A nanobody variant series on the HARE-type domain of a Leptospiraceae protein

The most distinctive residue of this site is a lysine: a positive charge on a helix, with greasy leucine surface close by, so a binder has to satisfy both kinds of chemistry at once. The target is an HTH HARE-type domain-containing protein from a Leptospiraceae bacterium, and the sequence used may be only one domain of it. The binder is a nanobody, a single antibody domain that reaches its target mainly through three loops, the CDRs. All structures here were modelled, and every change in binding is a computer prediction, not an observation.

Target sequence: MKVEHKKTLRQRYIKTAILEILKKETNPLAPKEVYEKIISEGLYNFKAKNPISLISTELRSYCKGVNTSTSKEPKLFEMVDGKYRVLS
Starting nanobody: DVQLVESGGGLVNPGGSLRLSCAASGRISILDIMGWFRQAPGKEREFVVAIDVFGDTEDAVSLEGRFTISRDNAKNTVYLQINSLRPEDTAVYYCASSRTVYLEGRQGESGYDYWGQGTLVTVSS

The two are predicted to dock like this:
Amino acid sequence: MKVEHKKTLRQRYIKTAILEILKKETNPLAPKEVYEKIISEGLYNFKAKNPISLISTELRSYCKGVNTSTSKEPKLFEMVDGKYRVLS
Amino acid sequence: DVQLVESGGGLVNPGGSLRLSCAASGRISILDIMGWFRQAPGKEREFVVAIDVFGDTEDAVSLEGRFTISRDNAKNTVYLQINSLRPEDTAVYYCASSRTVYLEGRQGESGYDYWGQGTLVTVSS
Repeated sequence: MKVEHKKTLRQRYIKTAILEILKKETNPLAPKEVYEKIISEGLYNFKAKNPISLISTELRSYCKGVNTSTSKEPKLFEMVDGKYRVLS
Repeated sequence: DVQLVESGGGLVNPGGSLRLSCAASGRISILDIMGWFRQAPGKEREFVVAIDVFGDTEDAVSLEGRFTISRDNAKNTVYLQINSLRPEDTAVYYCASSRTVYLEGRQGESGYDYWGQGTLVTVSS
């Protein structure tokens, strides 16, 4: 049931918060920069000790051409000099 | 701008199945929410099903799971699989897209920014 554990949708999923930030950005962002914007816009409430590491893991999982054991589909991002943007 | 073109409509027997396609072109982003709506003769357009970029879906409960959405990102195409067709499923089916990444709350027409012209499905009686 899609409403049984209500949070705001933005606070449910780190991947959705990341996509919201990067979809509107014109330049690639580093994981720390993505973190800062998520916090600034209130898109996700991190409870882990290392939220930037979680963001980095999600970015790599959906990134084209990045070799990771947690690879997921569809690929949504590309990496440019260690920073991430949505696929062009 | 975004252009959405539905296809696959036609005449089908009760109990049959049909797959509709929605090809997206222009400045489309596969990152957008995609949805299907339908409008039966004399009725308001109603929500059928939607899918987000991650493949998560939300469907109208009243349709009893007979309608399944899928997407093929390589082809910029979304599909609507309609099973166990009934005469009341006769309608013009519309594809729509929304610029948001949030699937919840996308059961209303006002949540969608771009619309196709529709494809007619007729279920014989």

Residues are numbered sequentially along each chain, not by an antibody scheme. The lysine is Lys23 of the target. In the starting model, the binder's Asp32 formed a salt bridge with it, the backbone of binder Arg99 hydrogen-bonded to it, and binder Leu31 lay against it and target Val86. Binder Phe54 reached a mostly greasy patch made by target Lys15, Leu19, Tyr62 and Leu76, with binder Val53 also on Leu76. From the third CDR, binder Val101 touched target Thr16, Leu19 and Glu20, Tyr102 touched Thr16, and Glu104 made a salt bridge with target Arg12. This design was the first template, the reference against which each variant was judged.

The first variant carried D56I, in the second CDR. Asp56 had done little in the template, only grazing target Lys15. The swap was predicted to boost binding, and the variant became the new template. Ile56 now sat against target Tyr13, a pairing that suits an apolar side chain better than a charged one, which probably explains the gain. Elsewhere, binder Val101 gained target Lys23 but lost Thr16, and the salt bridge from binder Asp32 to Lys23 disappeared.

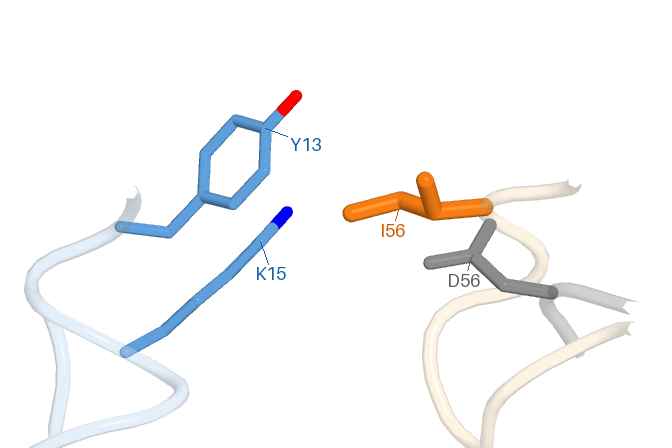
D56I in close-up, with the old side chain in gray, the new one in orange, and target residues Tyr13 and Lys15 in blue. Here and below, any dashes link polar atoms that lie close in one sampled model; the discussion ignores those that don't recur across predictions.

Next came F54Y, also in the second CDR. In the template, Phe54 covered target Lys15, Leu19, Tyr62 and Leu76. The modelled interface deteriorated badly, and the template was kept. The model could not place this variant with confidence, so its new contacts cannot be read. Tyrosine keeps the aromatic ring and adds a polar hydroxyl, which was perhaps unwelcome beside the two leucines.

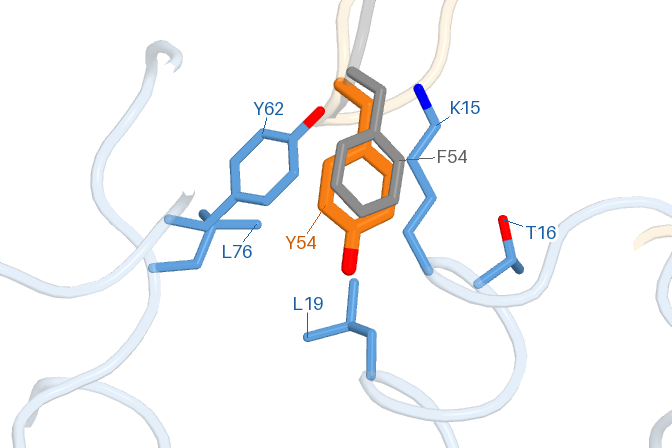
F54Y laid onto the earlier design's pose, with target residues Lys15, Thr16, Leu19, Tyr62 and Leu76.

The same position was then given a smaller, purely greasy side chain, F54V, in place of the phenylalanine that met Lys15, Leu19, Tyr62 and Leu76 of the target. This variant ranked far worse than the template, which stayed in place. Again no trustworthy arrangement emerged. Valine is apolar but has no ring and much less bulk, so it probably could not cover the same patch.

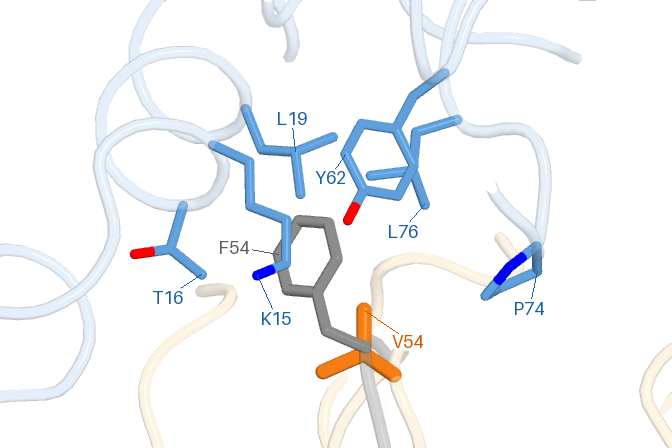
F54V in close-up, with target residues Lys15, Thr16, Leu19, Tyr62, Pro74 and Leu76.

S110N moved to the far part of the third CDR, where Ser110 had no lasting contact with the target. The variant came out behind in the prediction, by a plain rather than a large margin, and was not carried forward. Asn110 made no lasting contact either, so the contacts do not explain the drop.

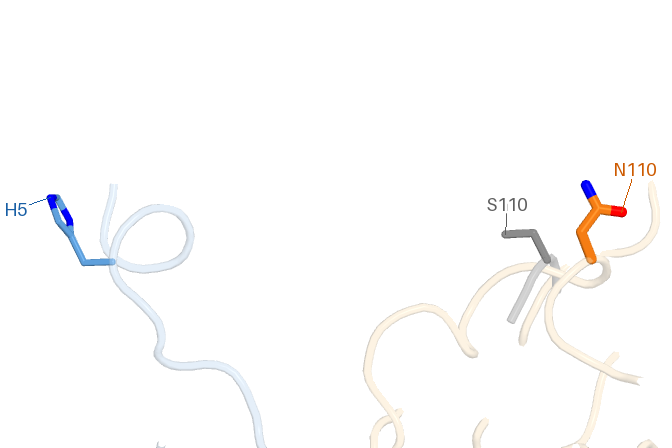
S110N in close-up, with target residue His5.

F54I returned to the second CDR and the phenylalanine lying over target Lys15, Leu19, Tyr62 and Leu76. The swap was expected to hurt binding severely, and the template did not change. The predicted pose was too uncertain to list contacts. Isoleucine is greasy and larger than valine, yet it still lacks the flat aromatic ring, which hints that greasiness alone was not enough here.

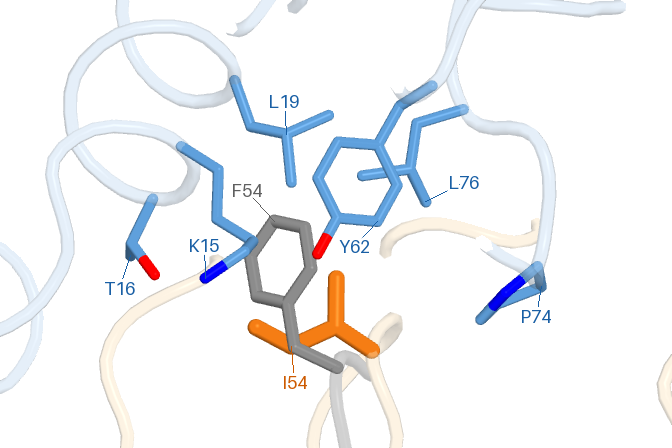
F54I in close-up, with target residues Lys15, Thr16, Leu19, Tyr62, Pro74 and Leu76.

F54A cut the same side chain, with its contacts to target Lys15, Leu19, Tyr62 and Leu76, back to a single methyl group. Binding was predicted to diminish sharply, and the variant was dropped. The model gave no reliable pose. The likely reason is simple loss of size: alanine has too little surface to replace a phenylalanine.

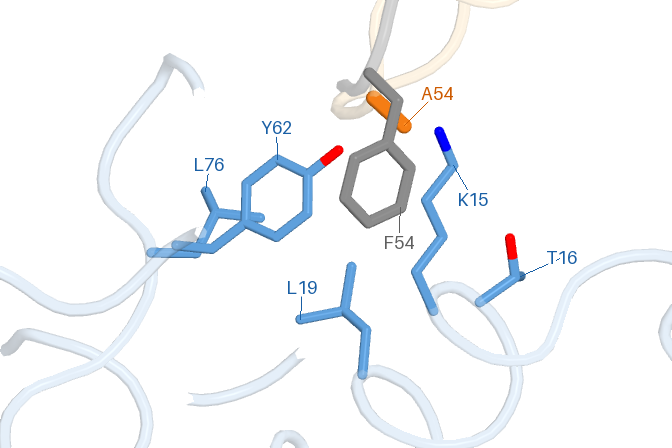
F54A laid onto the earlier design's pose, with target residues Lys15, Thr16, Leu19, Tyr62 and Leu76.

The following variant carried I56T, at the position where Ile56 touched target Tyr13. It ranked far worse, leaving the template as it was. Thr56 kept no lasting hold on the target. Other contacts appeared: binder Leu31 met target Val86, binder Asp32 regained its salt bridge with Lys23, and binder Val101 touched Thr16 again. These did not rescue the prediction. Threonine is smaller and more polar than isoleucine, which probably cost it the contact with Tyr13.

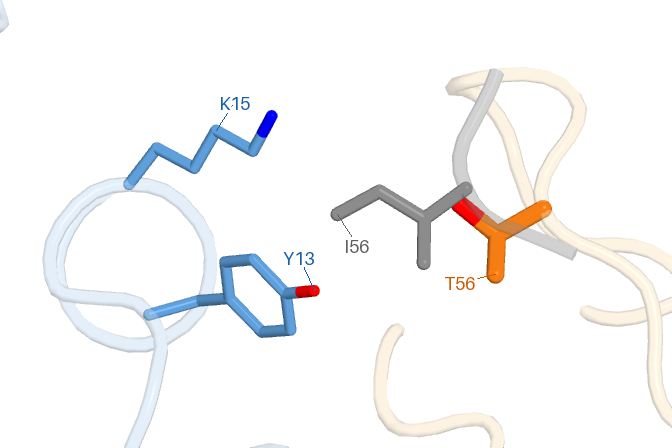
I56T in close-up, with target residues Tyr13 and Lys15.

F54D placed a negative charge where Phe54 had met target Lys15, Leu19, Tyr62 and Leu76. The modelled interface deteriorated by a large margin, and the template stood. No dependable pose was found. Aspartate might in principle have attracted Lys15, but a small charged group is a poor match for the leucines, and that probably weighed more.

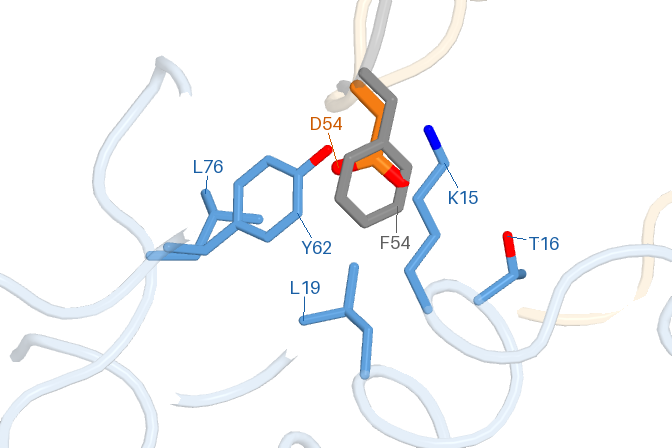
F54D laid onto the earlier design's pose, with target residues Lys15, Thr16, Leu19, Tyr62 and Leu76.

V101R turned to the third CDR, where Val101 touched target Leu19, Glu20 and Lys23. The variant fell far behind the template and was set aside. Its pose was not trustworthy, so any reason is tentative. Arginine could have paired with Glu20, but it also brought a positive charge towards Lys23, where like charges repel, and a polar end towards Leu19.

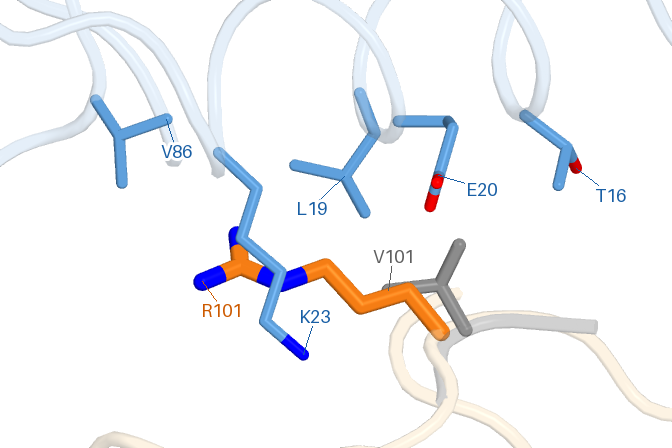
V101R laid onto the earlier design's pose, with target residues Thr16, Leu19, Glu20, Lys23 and Val86.

E104I, also in the third CDR, replaced a charged side chain with a greasy one. Glu104 had formed a salt bridge with target Arg12 in the starting model, but in the current template it made only light contact with target Thr8 and Arg10. The variant came out far ahead in the prediction and became the template. Ile104 now lay against target Leu9 and Gln11, and binder Tyr102 reached Leu9 as well. The gain probably came from apolar contact with Leu9, worth more here than a weakly used negative charge.

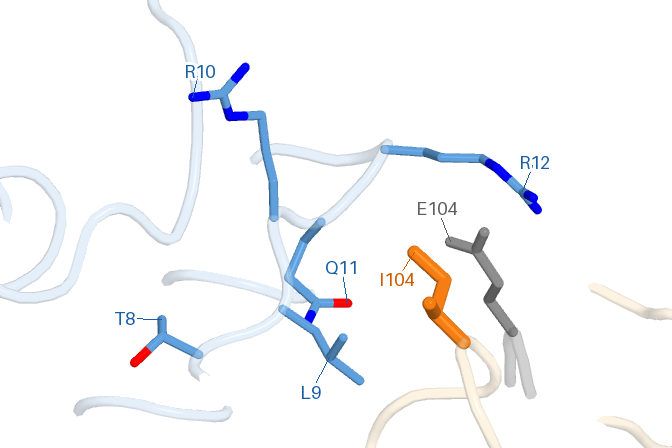
E104I in close-up, with target residues Thr8, Leu9, Arg10, Gln11 and Arg12.

F54T was then tried on the new template, in which Phe54 still covered target Lys15, Leu19, Tyr62 and Leu76. It was predicted to diminish binding greatly, and the template was retained. The pose was once more too uncertain to interpret. Threonine is both smaller and more polar than phenylalanine, and it has no ring, so it was probably a poor filler for this patch.

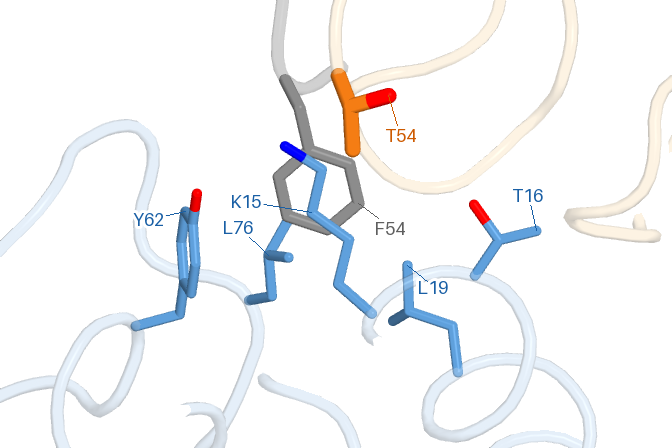
F54T in close-up, with target residues Lys15, Thr16, Leu19, Tyr62 and Leu76.

L31T changed the first CDR, where Leu31 touched target Leu19 and Lys23. The swap was expected to help, by a plain margin, and the variant became the template. Thr31 kept the contact with Leu19 and formed a hydrogen bond with Lys23, while the hydrogen bond from the backbone of binder Arg99 to Lys23 was lost. A small side chain with a hydroxyl can serve both a leucine and a lysine, which is the likely source of the gain.

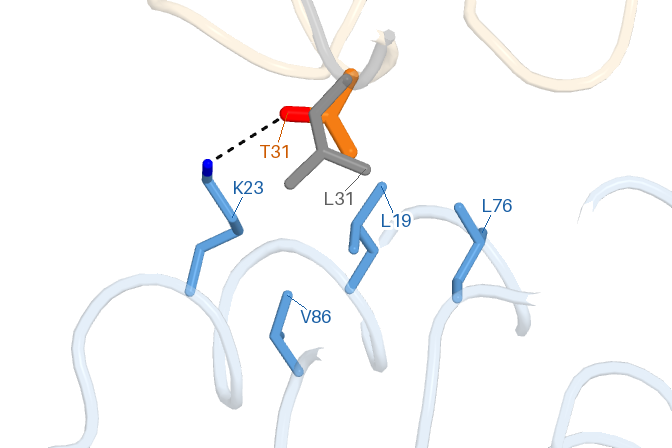
L31T in close-up, with target residues Leu19, Lys23, Leu76 and Val86.

I56V trimmed the side chain that met target Tyr13 by one carbon. The variant ranked worse than the template, though not drastically, and was not kept. Val56 still touched Tyr13, and binder Asp32 regained its salt bridge with Lys23. The smaller side chain probably covered Tyr13 less well, and the added salt bridge did not make up for it.

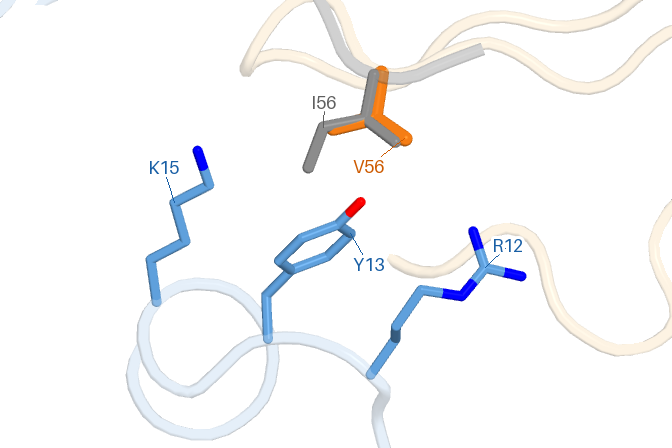
I56V in close-up, with target residues Arg12, Tyr13 and Lys15.

T31V went back to the first CDR, where Thr31 touched target Leu19 and hydrogen-bonded to Lys23. Binding was predicted to fall steeply, and the template was unchanged. Val31 had no lasting contact with the target, although binder Asp32 again made a salt bridge with Lys23. Valine is close to threonine in size but has no hydroxyl, so the lost hydrogen bond is the likely reason.

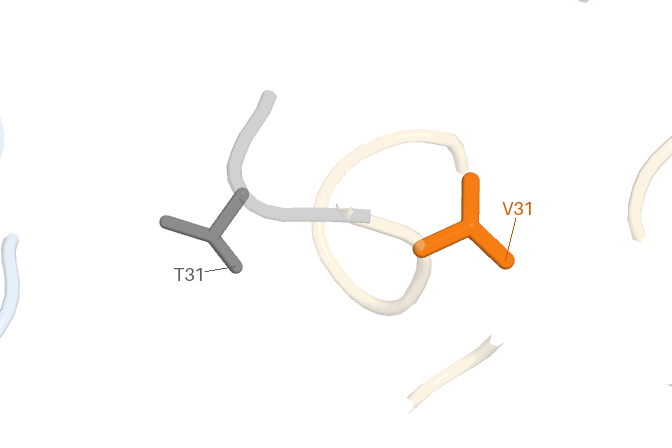
T31V, with the old binder laid onto the new pose; no target residue is close enough to be drawn.

I30L altered the neighboring residue in the first CDR, where Ile30 rested on target Pro74. The prediction hardly moved: the variant ranked level with the template, which was kept. Leu30 rested on Pro74 too, and binder Ser29 gained a hydrogen bond to Lys23. The two side chains are equally greasy and similar in size, which fits the even result.

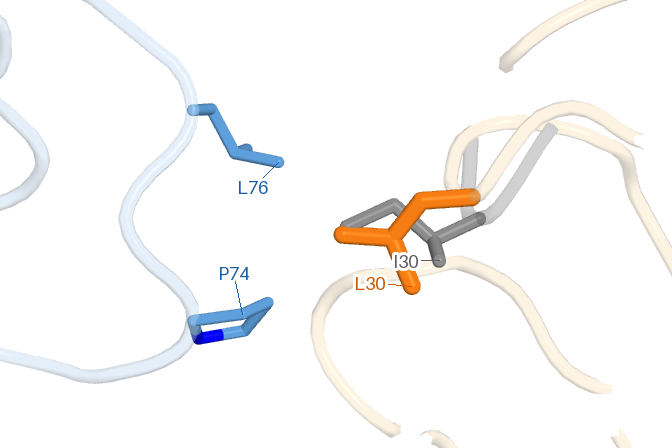
I30L in close-up, with target residues Pro74 and Leu76.

I56A shortened the side chain facing target Tyr13 to a methyl group. The variant ranked far worse, and the template remained. Ala56 lost its hold on Tyr13, while Lys23 gained both the salt bridge from binder Asp32 and the hydrogen bond from the backbone of binder Arg99. Alanine was probably too small to reach Tyr13 usefully, and the extra contacts at Lys23 did not compensate.

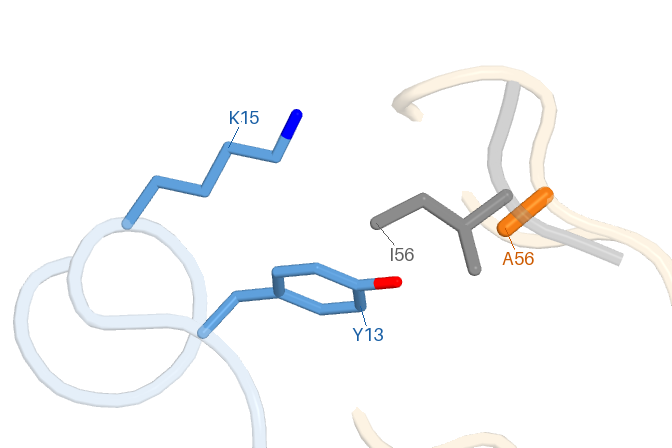
I56A in close-up, with target residues Tyr13 and Lys15.

The best design overall therefore combined D56I, E104I and L31T, and it was predicted to bind far better than the starting nanobody, with a confidently modelled interface.

Final nanobody: DVQLVESGGGLVNPGGSLRLSCAASGRISITDIMGWFRQAPGKEREFVVAIDVFGITEDAVSLEGRFTISRDNAKNTVYLQINSLRPEDTAVYYCASSRTVYLIGRQGESGYDYWGQGTLVTVSS

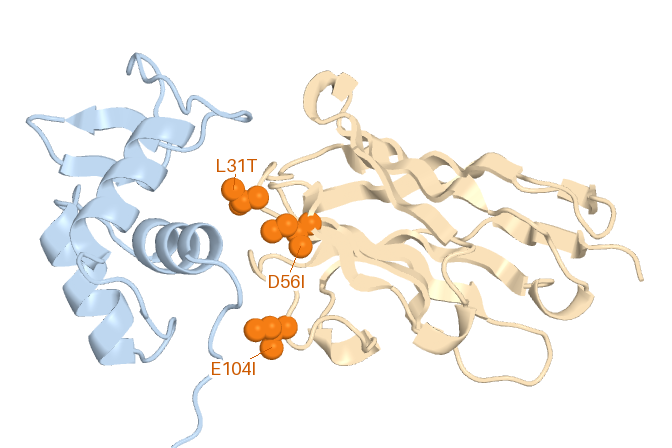
The whole final complex, with the target in pale blue, the binder in pale orange, and the side chains that differ from the start as orange spheres.

What the predictions favor for this target is a mostly greasy binding surface with one well-placed polar contact. Position 54 wants phenylalanine, over target Lys15, Leu19, Tyr62 and Leu76; tyrosine, valine, isoleucine, alanine, threonine and aspartate were all predicted to be much worse. Position 56 wants a greasy side chain of full isoleucine size against Tyr13: valine was weaker, and threonine and alanine much weaker. Position 104 favored isoleucine, near Leu9 and Gln11, over glutamate. Position 31 favored threonine, which could touch Leu19 and hydrogen-bond to Lys23; leucine was workable but behind, and valine far behind.

Position 101 is best left as valine, on Leu19, Glu20 and Lys23, though arginine was the only alternative tried. Position 30 accepted either isoleucine or leucine on Pro74. Serine was preferred to asparagine at position 110, for reasons the contacts do not show. Binder Val53, on Leu76, and Tyr102, on Leu9, Gln11 and Glu20, also belong to the final interface but were never varied. The main things to avoid are polar or undersized side chains at positions 54 and 56, and designs that count on the salt bridge between binder Asp32 and Lys23: it returned in several variants that ranked worse and is absent from the final design.